# Editing a nanobody against a peptidase S12 family protein

The target is Peptidase S12 Pab87-related C-terminal domain-containing protein, from Paenibacillus.

Target sequence: MGQKKEAAVTSEPVTNSKTPSDEKESIVPMSASLLDLAGTYVHAGYGEMIVELVDGGLRAGYNSMLFPLTHQNANQFELHVTEFDIKTKATFLTDSNGSVDRLSVILLLEPGAKEIEFVRITSGSK

Starting nanobody, numbered sequentially along the chain: QVQLVESGGGLVQAGGSLRLSCGASGTIVDFSVMGWYRQASGKQRELVASIFGNGGTTYADSVKGRFTISRDNAKNTVYLQMNSLKPEDTAVYYCKALSFTGPKMGFYWGQGTQVTVSS

Backbone model:
Amino acid sequence: MGQKKEAAVTSEPVTNSKTPSDEKESIVPMSASLLDLAGTYVHAGYGEMIVELVDGGLRAGYNSMLFPLTHQNANQFELHVTEFDIKTKATFLTDSNGSVDRLSVILLLEPGAKEIEFVRITSGSK
Amino acid sequence: QVQLVESGGGLVQAGGSLRLSCGASGTIVDFSVMGWYRQASGKQRELVASIFGNGGTTYADSVKGRFTISRDNAKNTVYLQMNSLKPEDTAVYYCKALSFTGPKMGFYWGQGTQVTVSS
């Protein structure tokens, strides 16, 4: 009677290549909505990056330039510098409460360049 | 005002070589990436090659092994050595650069230089 569940478990899902949980291990869901990612992120040396949600997609504004952000995995996005077809990593980071409070970008565009961390500011006084 | 200026274009026979140069007036701008685009008559613009401040390079598949991009960071100058030229390399070549930091951030480009490869 109970071996029907084990036969299904042993032949199809537990072959470890087709179970949903195995496929999910390579993709981590986003911890925040796209709207929650929008905001202003600042760095003392690199200035201000403004993230907007427009027509269902995110864009990063930096020094009067606009760059599409394409979701990759979890809170990681690809920032596209379309002029040179450069794709660089942009990751939204959360505090201990799960709120997005930082944006990490490989801003210098060089292969192997270090990430630059921008800190989200609160817009309550505006 | 910073402006990019290309030179080295011209007419050349198939199989020949040209070297394009591009320099910035004012030379104070620190470019994160410099590179070359080309546009043949009636075609879409194509990124040919790019070079980062650390020397990393990219090439379009159509030019790999024939073209070499280099830069002189002290002069803020980028070069494109074009060898084994083919008629399909005929285009206007545009120098472009991006400064991603500092007081003069933004994109910079020149007016282009014509390269014509005759068969």

Structures and outcomes alike are computed predictions, not measurements from an assay.

## Round 1: G102->P

G102->P is likely an improvement, and it is kept. This CDR3 glycine has no steady partner, whereas proline rests against target Y46. The ring contact, perhaps with a stiffer loop, appears to outweigh lost packing between binder K96 and target E83.

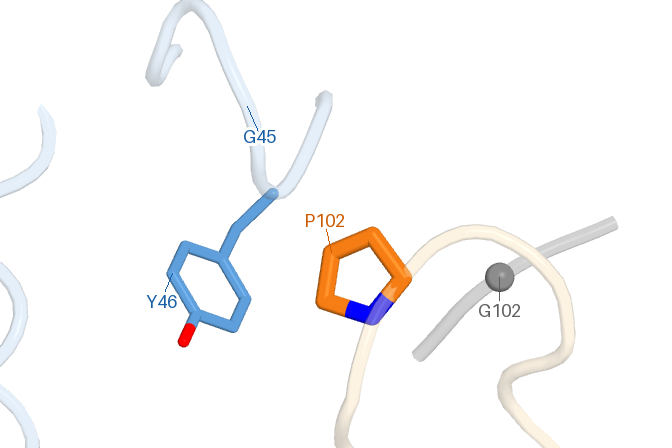
G102->P beside target G45 and Y46, with the old residue gray, the new one orange and the target blue. These views use one predicted model apiece and draw its polar contacts as dashes; some don't hold up in repeat predictions, and the text doesn't count them.

## Round 2: D30->S, S32->K, G35->S

Predicted affinity for this CDR1 variant drops sharply, and it is discarded. Removing binder D30 should ease repulsion from target E110, yet no reliable complex emerges, so contacts cannot explain the loss.

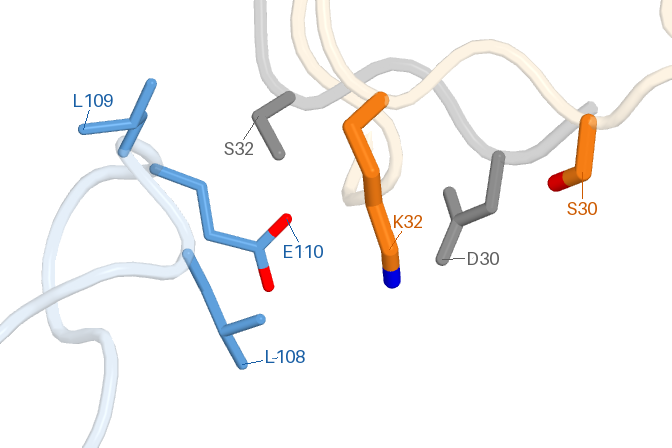
S32->K and D30->S with target L108, L109 and E110.

## Round 3: S50->D

If you make S50->D, predicted binding goes down, so serine stays. In CDR2 it lies against target F84; aspartate only grazes target I86, and binder L47 also loses F84. A charge probably suits this hydrophobic patch poorly.

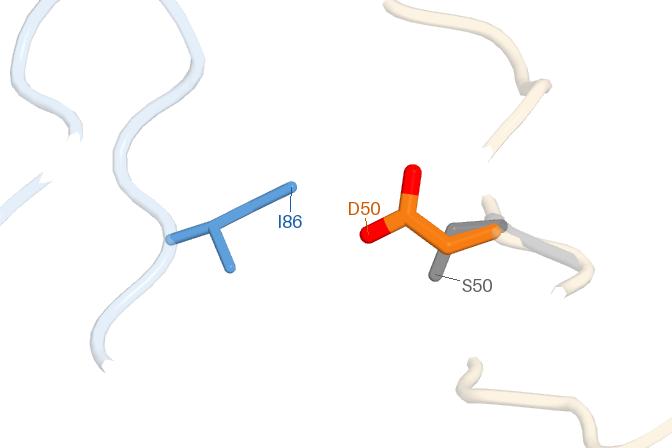
S50->D near target I86.

## Round 4: S32->N, F100->D, F107->D

Per the model, these edits probably impair recognition severely, and they are dropped. No dependable pose remains. The two CDR3 phenylalanines had covered target Y62, M65, F67, V81, F84 and L107, a largely nonpolar surface that aspartates would be expected to match badly.

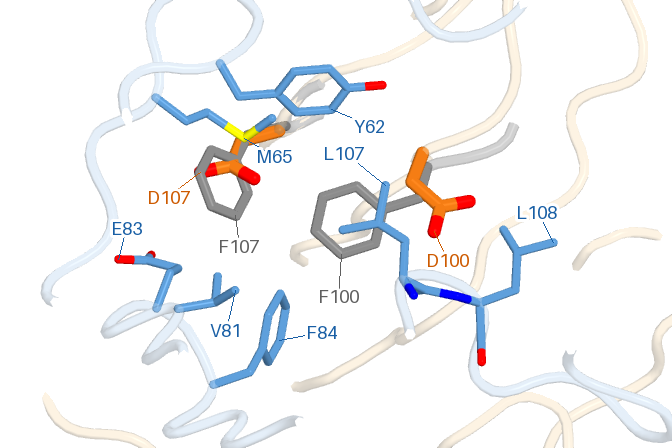
F100->D and F107->D overlaid on the earlier pose, with target Y62, M65, F84 and L107.

## Round 5: M105->A

The predicted effect of M105->A on affinity is beneficial, and it carries forward. The CDR3 methionine touches target Y46, Y62 and N63; alanine retains only N63. The smaller residue may let the binder settle differently: the pose shifts, binder S32 and S50 gain hydrogen bonds to the target backbone at L107 and F84, and binder L98 reaches target V81. In exchange, binder Y37 loses target F84, and binder K96 its salt bridge to target E83.

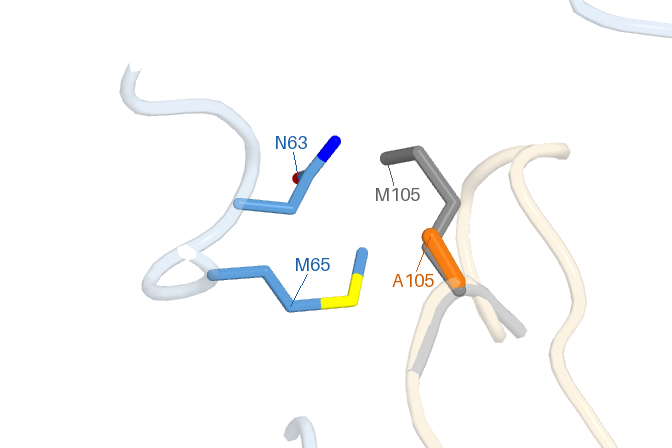
M105->A with target N63 and M65.

## Round 6: G106->R

G106->R is likely a major setback, so glycine stays. Either CDR3 residue only brushes target M65, while binder P102 gains target G45 and binder L98 loses target V81. These small changes explain little; the loop may need glycine's flexibility.

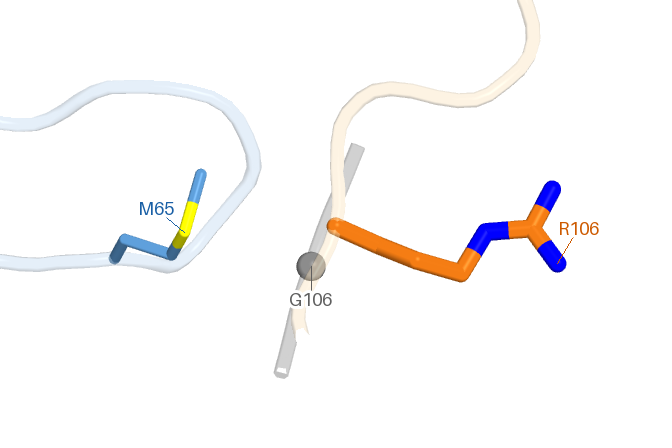
G106->R beside target M65.

## Round 7: G56->T, F100->V, T101->R

Predicted affinity goes up, making this the best design so far. In CDR3, valine gives up packing with target Y62 and F67 but keeps the backbone hydrogen bond to Y62 and lies against target L107 and L108. Arginine turns a glancing contact with target Y46 into a hydrogen bond.

In CDR2, threonine adds a contact with target P111, and in the shifted pose binder F52 and N54 engage target E110. Binder D30 moves away from that like charge, while binder S32 loses target L107 and L109. No single edit can take the credit.

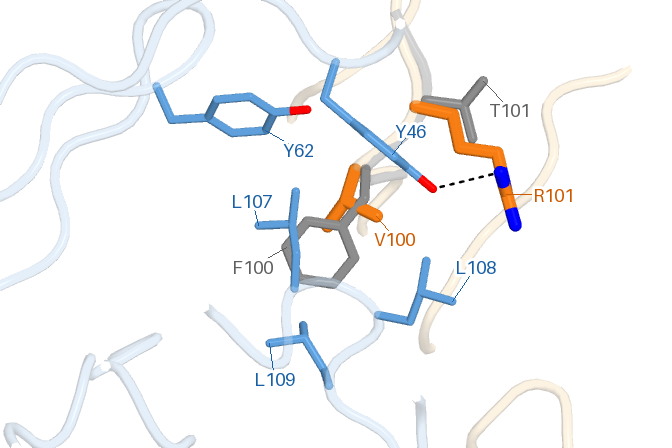
F100->V and T101->R with target Y46, Y62, L107 and L108.

## Round 8: L98->M

If you make L98->M, modelled binding stays put, and leucine is retained. Both CDR3 residues cover target M65 and F84, with methionine trading target L109 for F67 and V81. Binder S50 gains target F84 while binder F52 and N54 lose target E110, so the changes plausibly cancel.

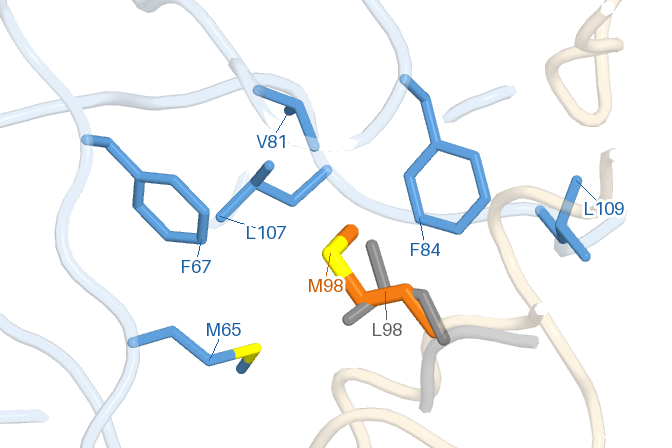
L98->M among target M65, F67, V81, F84 and L109.

## Round 9: P102->Y, G106->Y, F107->N

Per the model, these CDR3 edits probably weaken recognition greatly, and none is kept. The pose shifts, binder positions 101 and 102 lose their hold on target Y46, and binder Y106 finds no steady partner. Asparagine forfeits phenylalanine's packing with target M65, V81, E83 and F84, presumably adding to the cost.

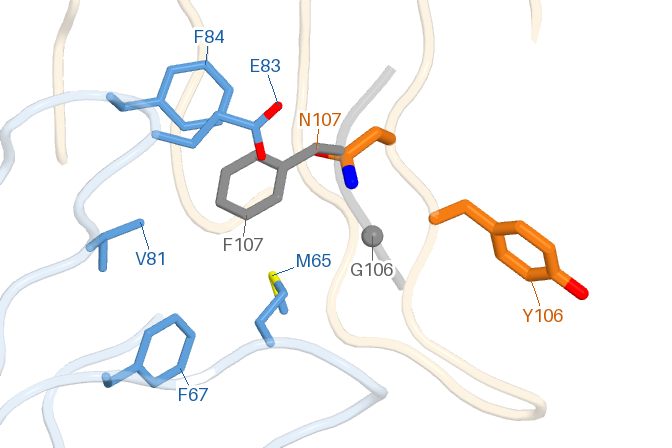
F107->N and G106->Y with target M65, V81, E83 and F84.

## Round 10: G35->S, K96->R, A97->K

The expected effect on affinity is strongly detrimental, and the set is rejected. Though still positive, arginine loses lysine's salt bridge to target E83, present again in the best design so far. Binder S35 meets target F84 as binder L47 loses it, and binder K97 hardly reaches it. The broken ion pair may contribute.

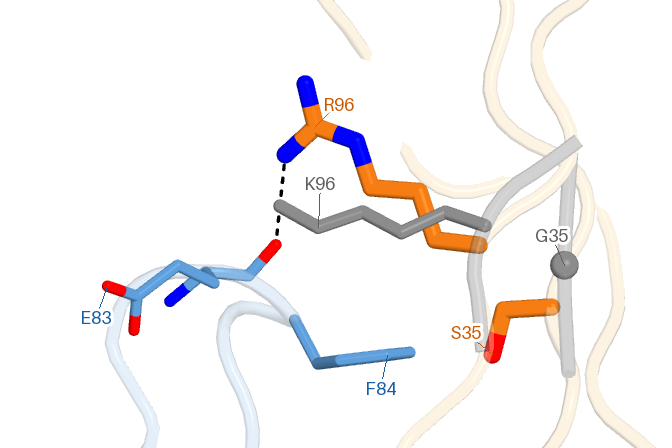
K96->R and G35->S with target E83 and F84.

## Round 11: G53->D, A97->P, L98->R

This trio is likely a large setback and is dropped. No credible pose is found. Arginine replaces a leucine nestled among target M65, F84 and L109, aspartate could repel target E110, and proline could distort the base of CDR3. Any of these might be responsible.

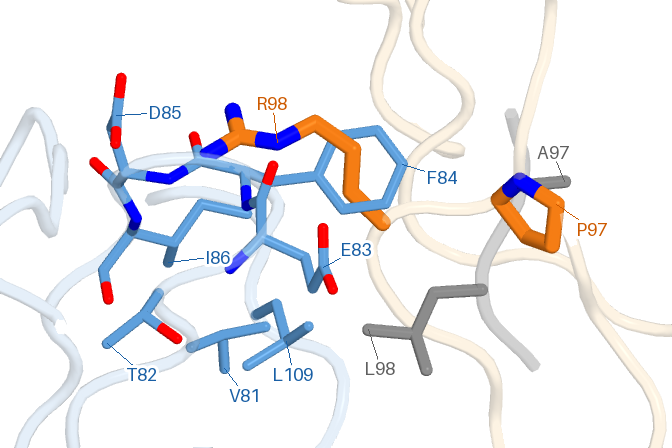
L98->R and A97->P overlaid on the earlier pose, with target V81 through I86 and L109.

## Round 12: G53->N, A97->L, L98->F

Predicted affinity falls steeply, so the edits are discarded. Binder N53 gains a backbone hydrogen bond to target E110, and phenylalanine adds target F67 and V81 to the contacts of binder L98. Binder position 97 stays peripheral. Although binder L47 loses target F84, contacts mostly grow and do not explain the result.

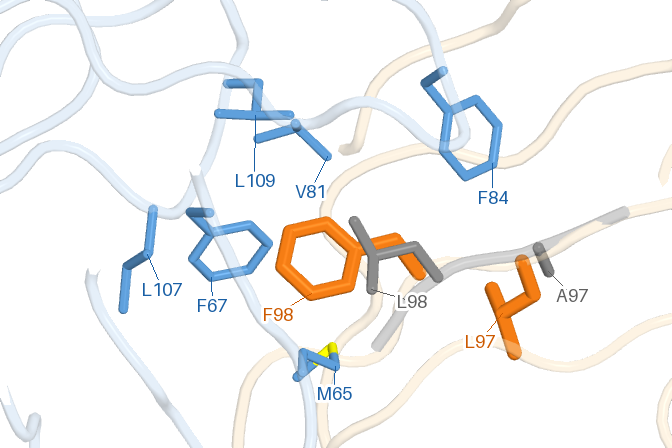
L98->F and A97->L with target M65, F67, V81 and F84.

## Round 13: M34->Y, T56->W, V100->E

If you make these edits, computed binding goes far down, and none is retained. Binder positions 34 and 56 keep their contacts, and glutamate adds a hydrogen bond to the backbone of target L109. However, binder N54 and R101 lose their bonds to target E110 and Y46. Placing a charge against target L107 and L108 may also be costly.

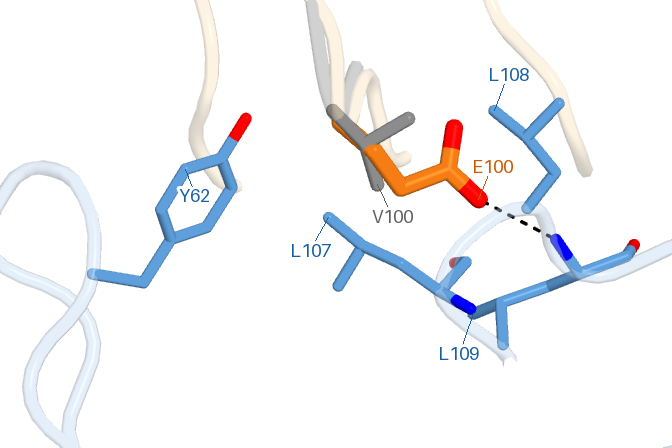
V100->E with target Y62, L107, L108 and L109.

## Round 14: S32->M, A97->F, L98->F

Per the model, this combination probably impairs recognition, and it is set aside. Methionine fits closer to target L108 than serine does, binder F97 only skims target F84, and binder F98 keeps leucine's partners. The contacts offer no clear cause.

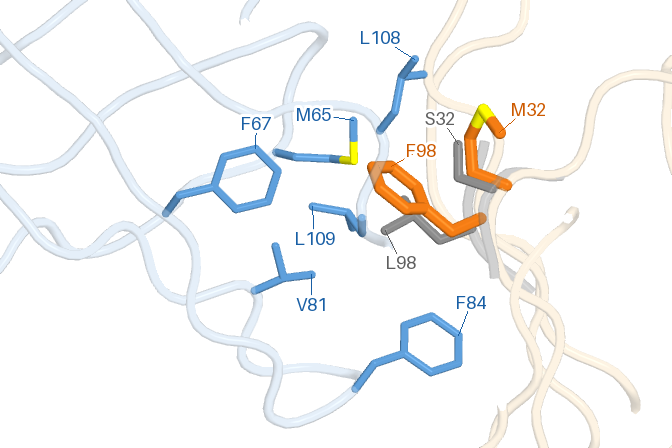
L98->F and S32->M with target M65, F84, L108 and L109.

## Round 15: S32->N, G53->T, T58->R

The predicted effect on affinity is beneficial, and all three edits are kept. Binder N32 and T53, like their predecessors, only graze target L108 and E110. In CDR2, R58 newly approaches target D85 and I86. Attraction to the aspartate is plausible, but such light contacts leave the cause open.

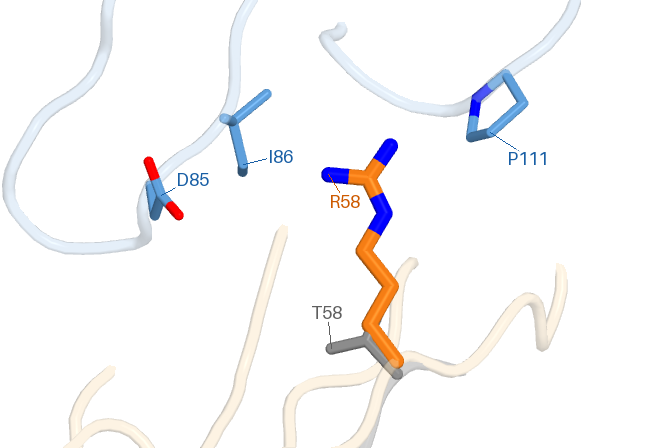
T58->R with target D85, I86 and P111.

## Round 16: V100->I

V100->I is likely a wash, so valine stays. Isoleucine keeps valine's contacts and adds packing with target Y46, Y62 and L109, while binder L98 loses L109. Valine apparently supplies enough hydrophobic bulk.

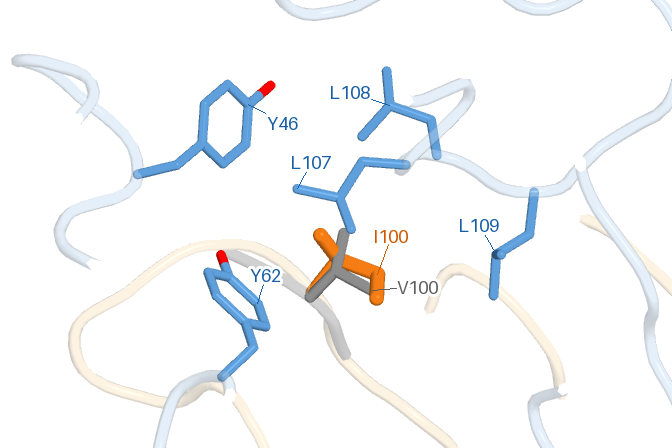
V100->I with target Y46, Y62 and L107 through L109.

## Round 17: G35->I, A97->Q, F107->Y

Predicted affinity goes down, and the variant is dropped. Isoleucine reaches target F84, glutamine remains marginal, and tyrosine loses target V81. Framework residues Y37 and L47 of the binder lose target E83 and F84 respectively, possibly through crowding.

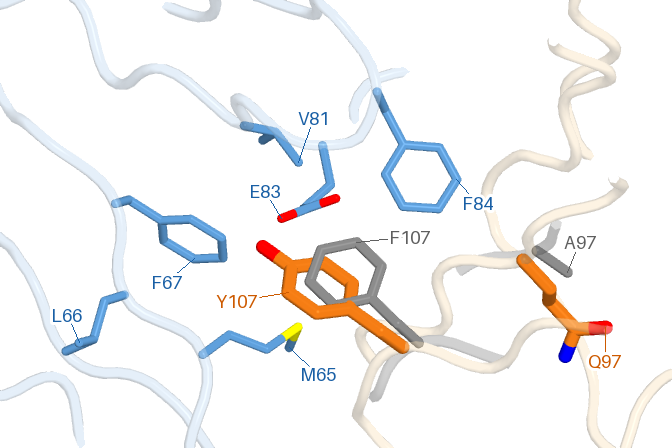
F107->Y and A97->Q with target M65, V81, E83 and F84.

## The resulting design

The best design overall comes from round 15 and is predicted to bind far better than the start. It carries S32->N, G53->T, G56->T, T58->R, F100->V, T101->R, G102->P and M105->A.

Final sequence: QVQLVESGGGLVQAGGSLRLSCGASGTIVDFNVMGWYRQASGKQRELVASIFTNGTTRYADSVKGRFTISRDNAKNTVYLQMNSLKPEDTAVYYCKALSVRPPKAGFYWGQGTQVTVSS

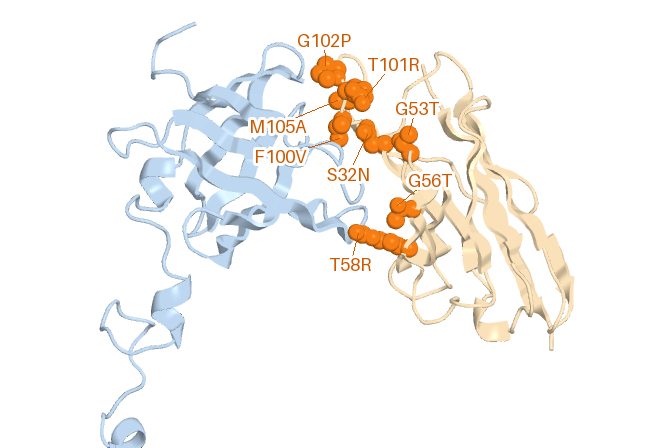
The final complex, target pale blue and binder pale orange, with changed side chains as orange spheres.

## What this target wants

The predictions favor hydrophobic cover for target M65, V81, F84, I86 and L107 through L109. Binder V33, L47, F52 and F107 supply it, along with leucine or methionine at 98 and valine or isoleucine at 100. They also favor proline at binder position 102, against target Y46, and a small residue at 105.

Polar links complete the modelled interface: binder K96 and Y37 hold target E83, binder R101 bonds to target Y46, and binder N54 and V100 make backbone hydrogen bonds to target E110 and Y62.

The predictions disfavor aspartate at binder position 50 and arginine at 106. They also argue against charges at 98 or 100 and against replacing binder G35, K96, A97 or F107, although that evidence comes only from combined edits. Extra contacts alone do not reliably improve predicted binding.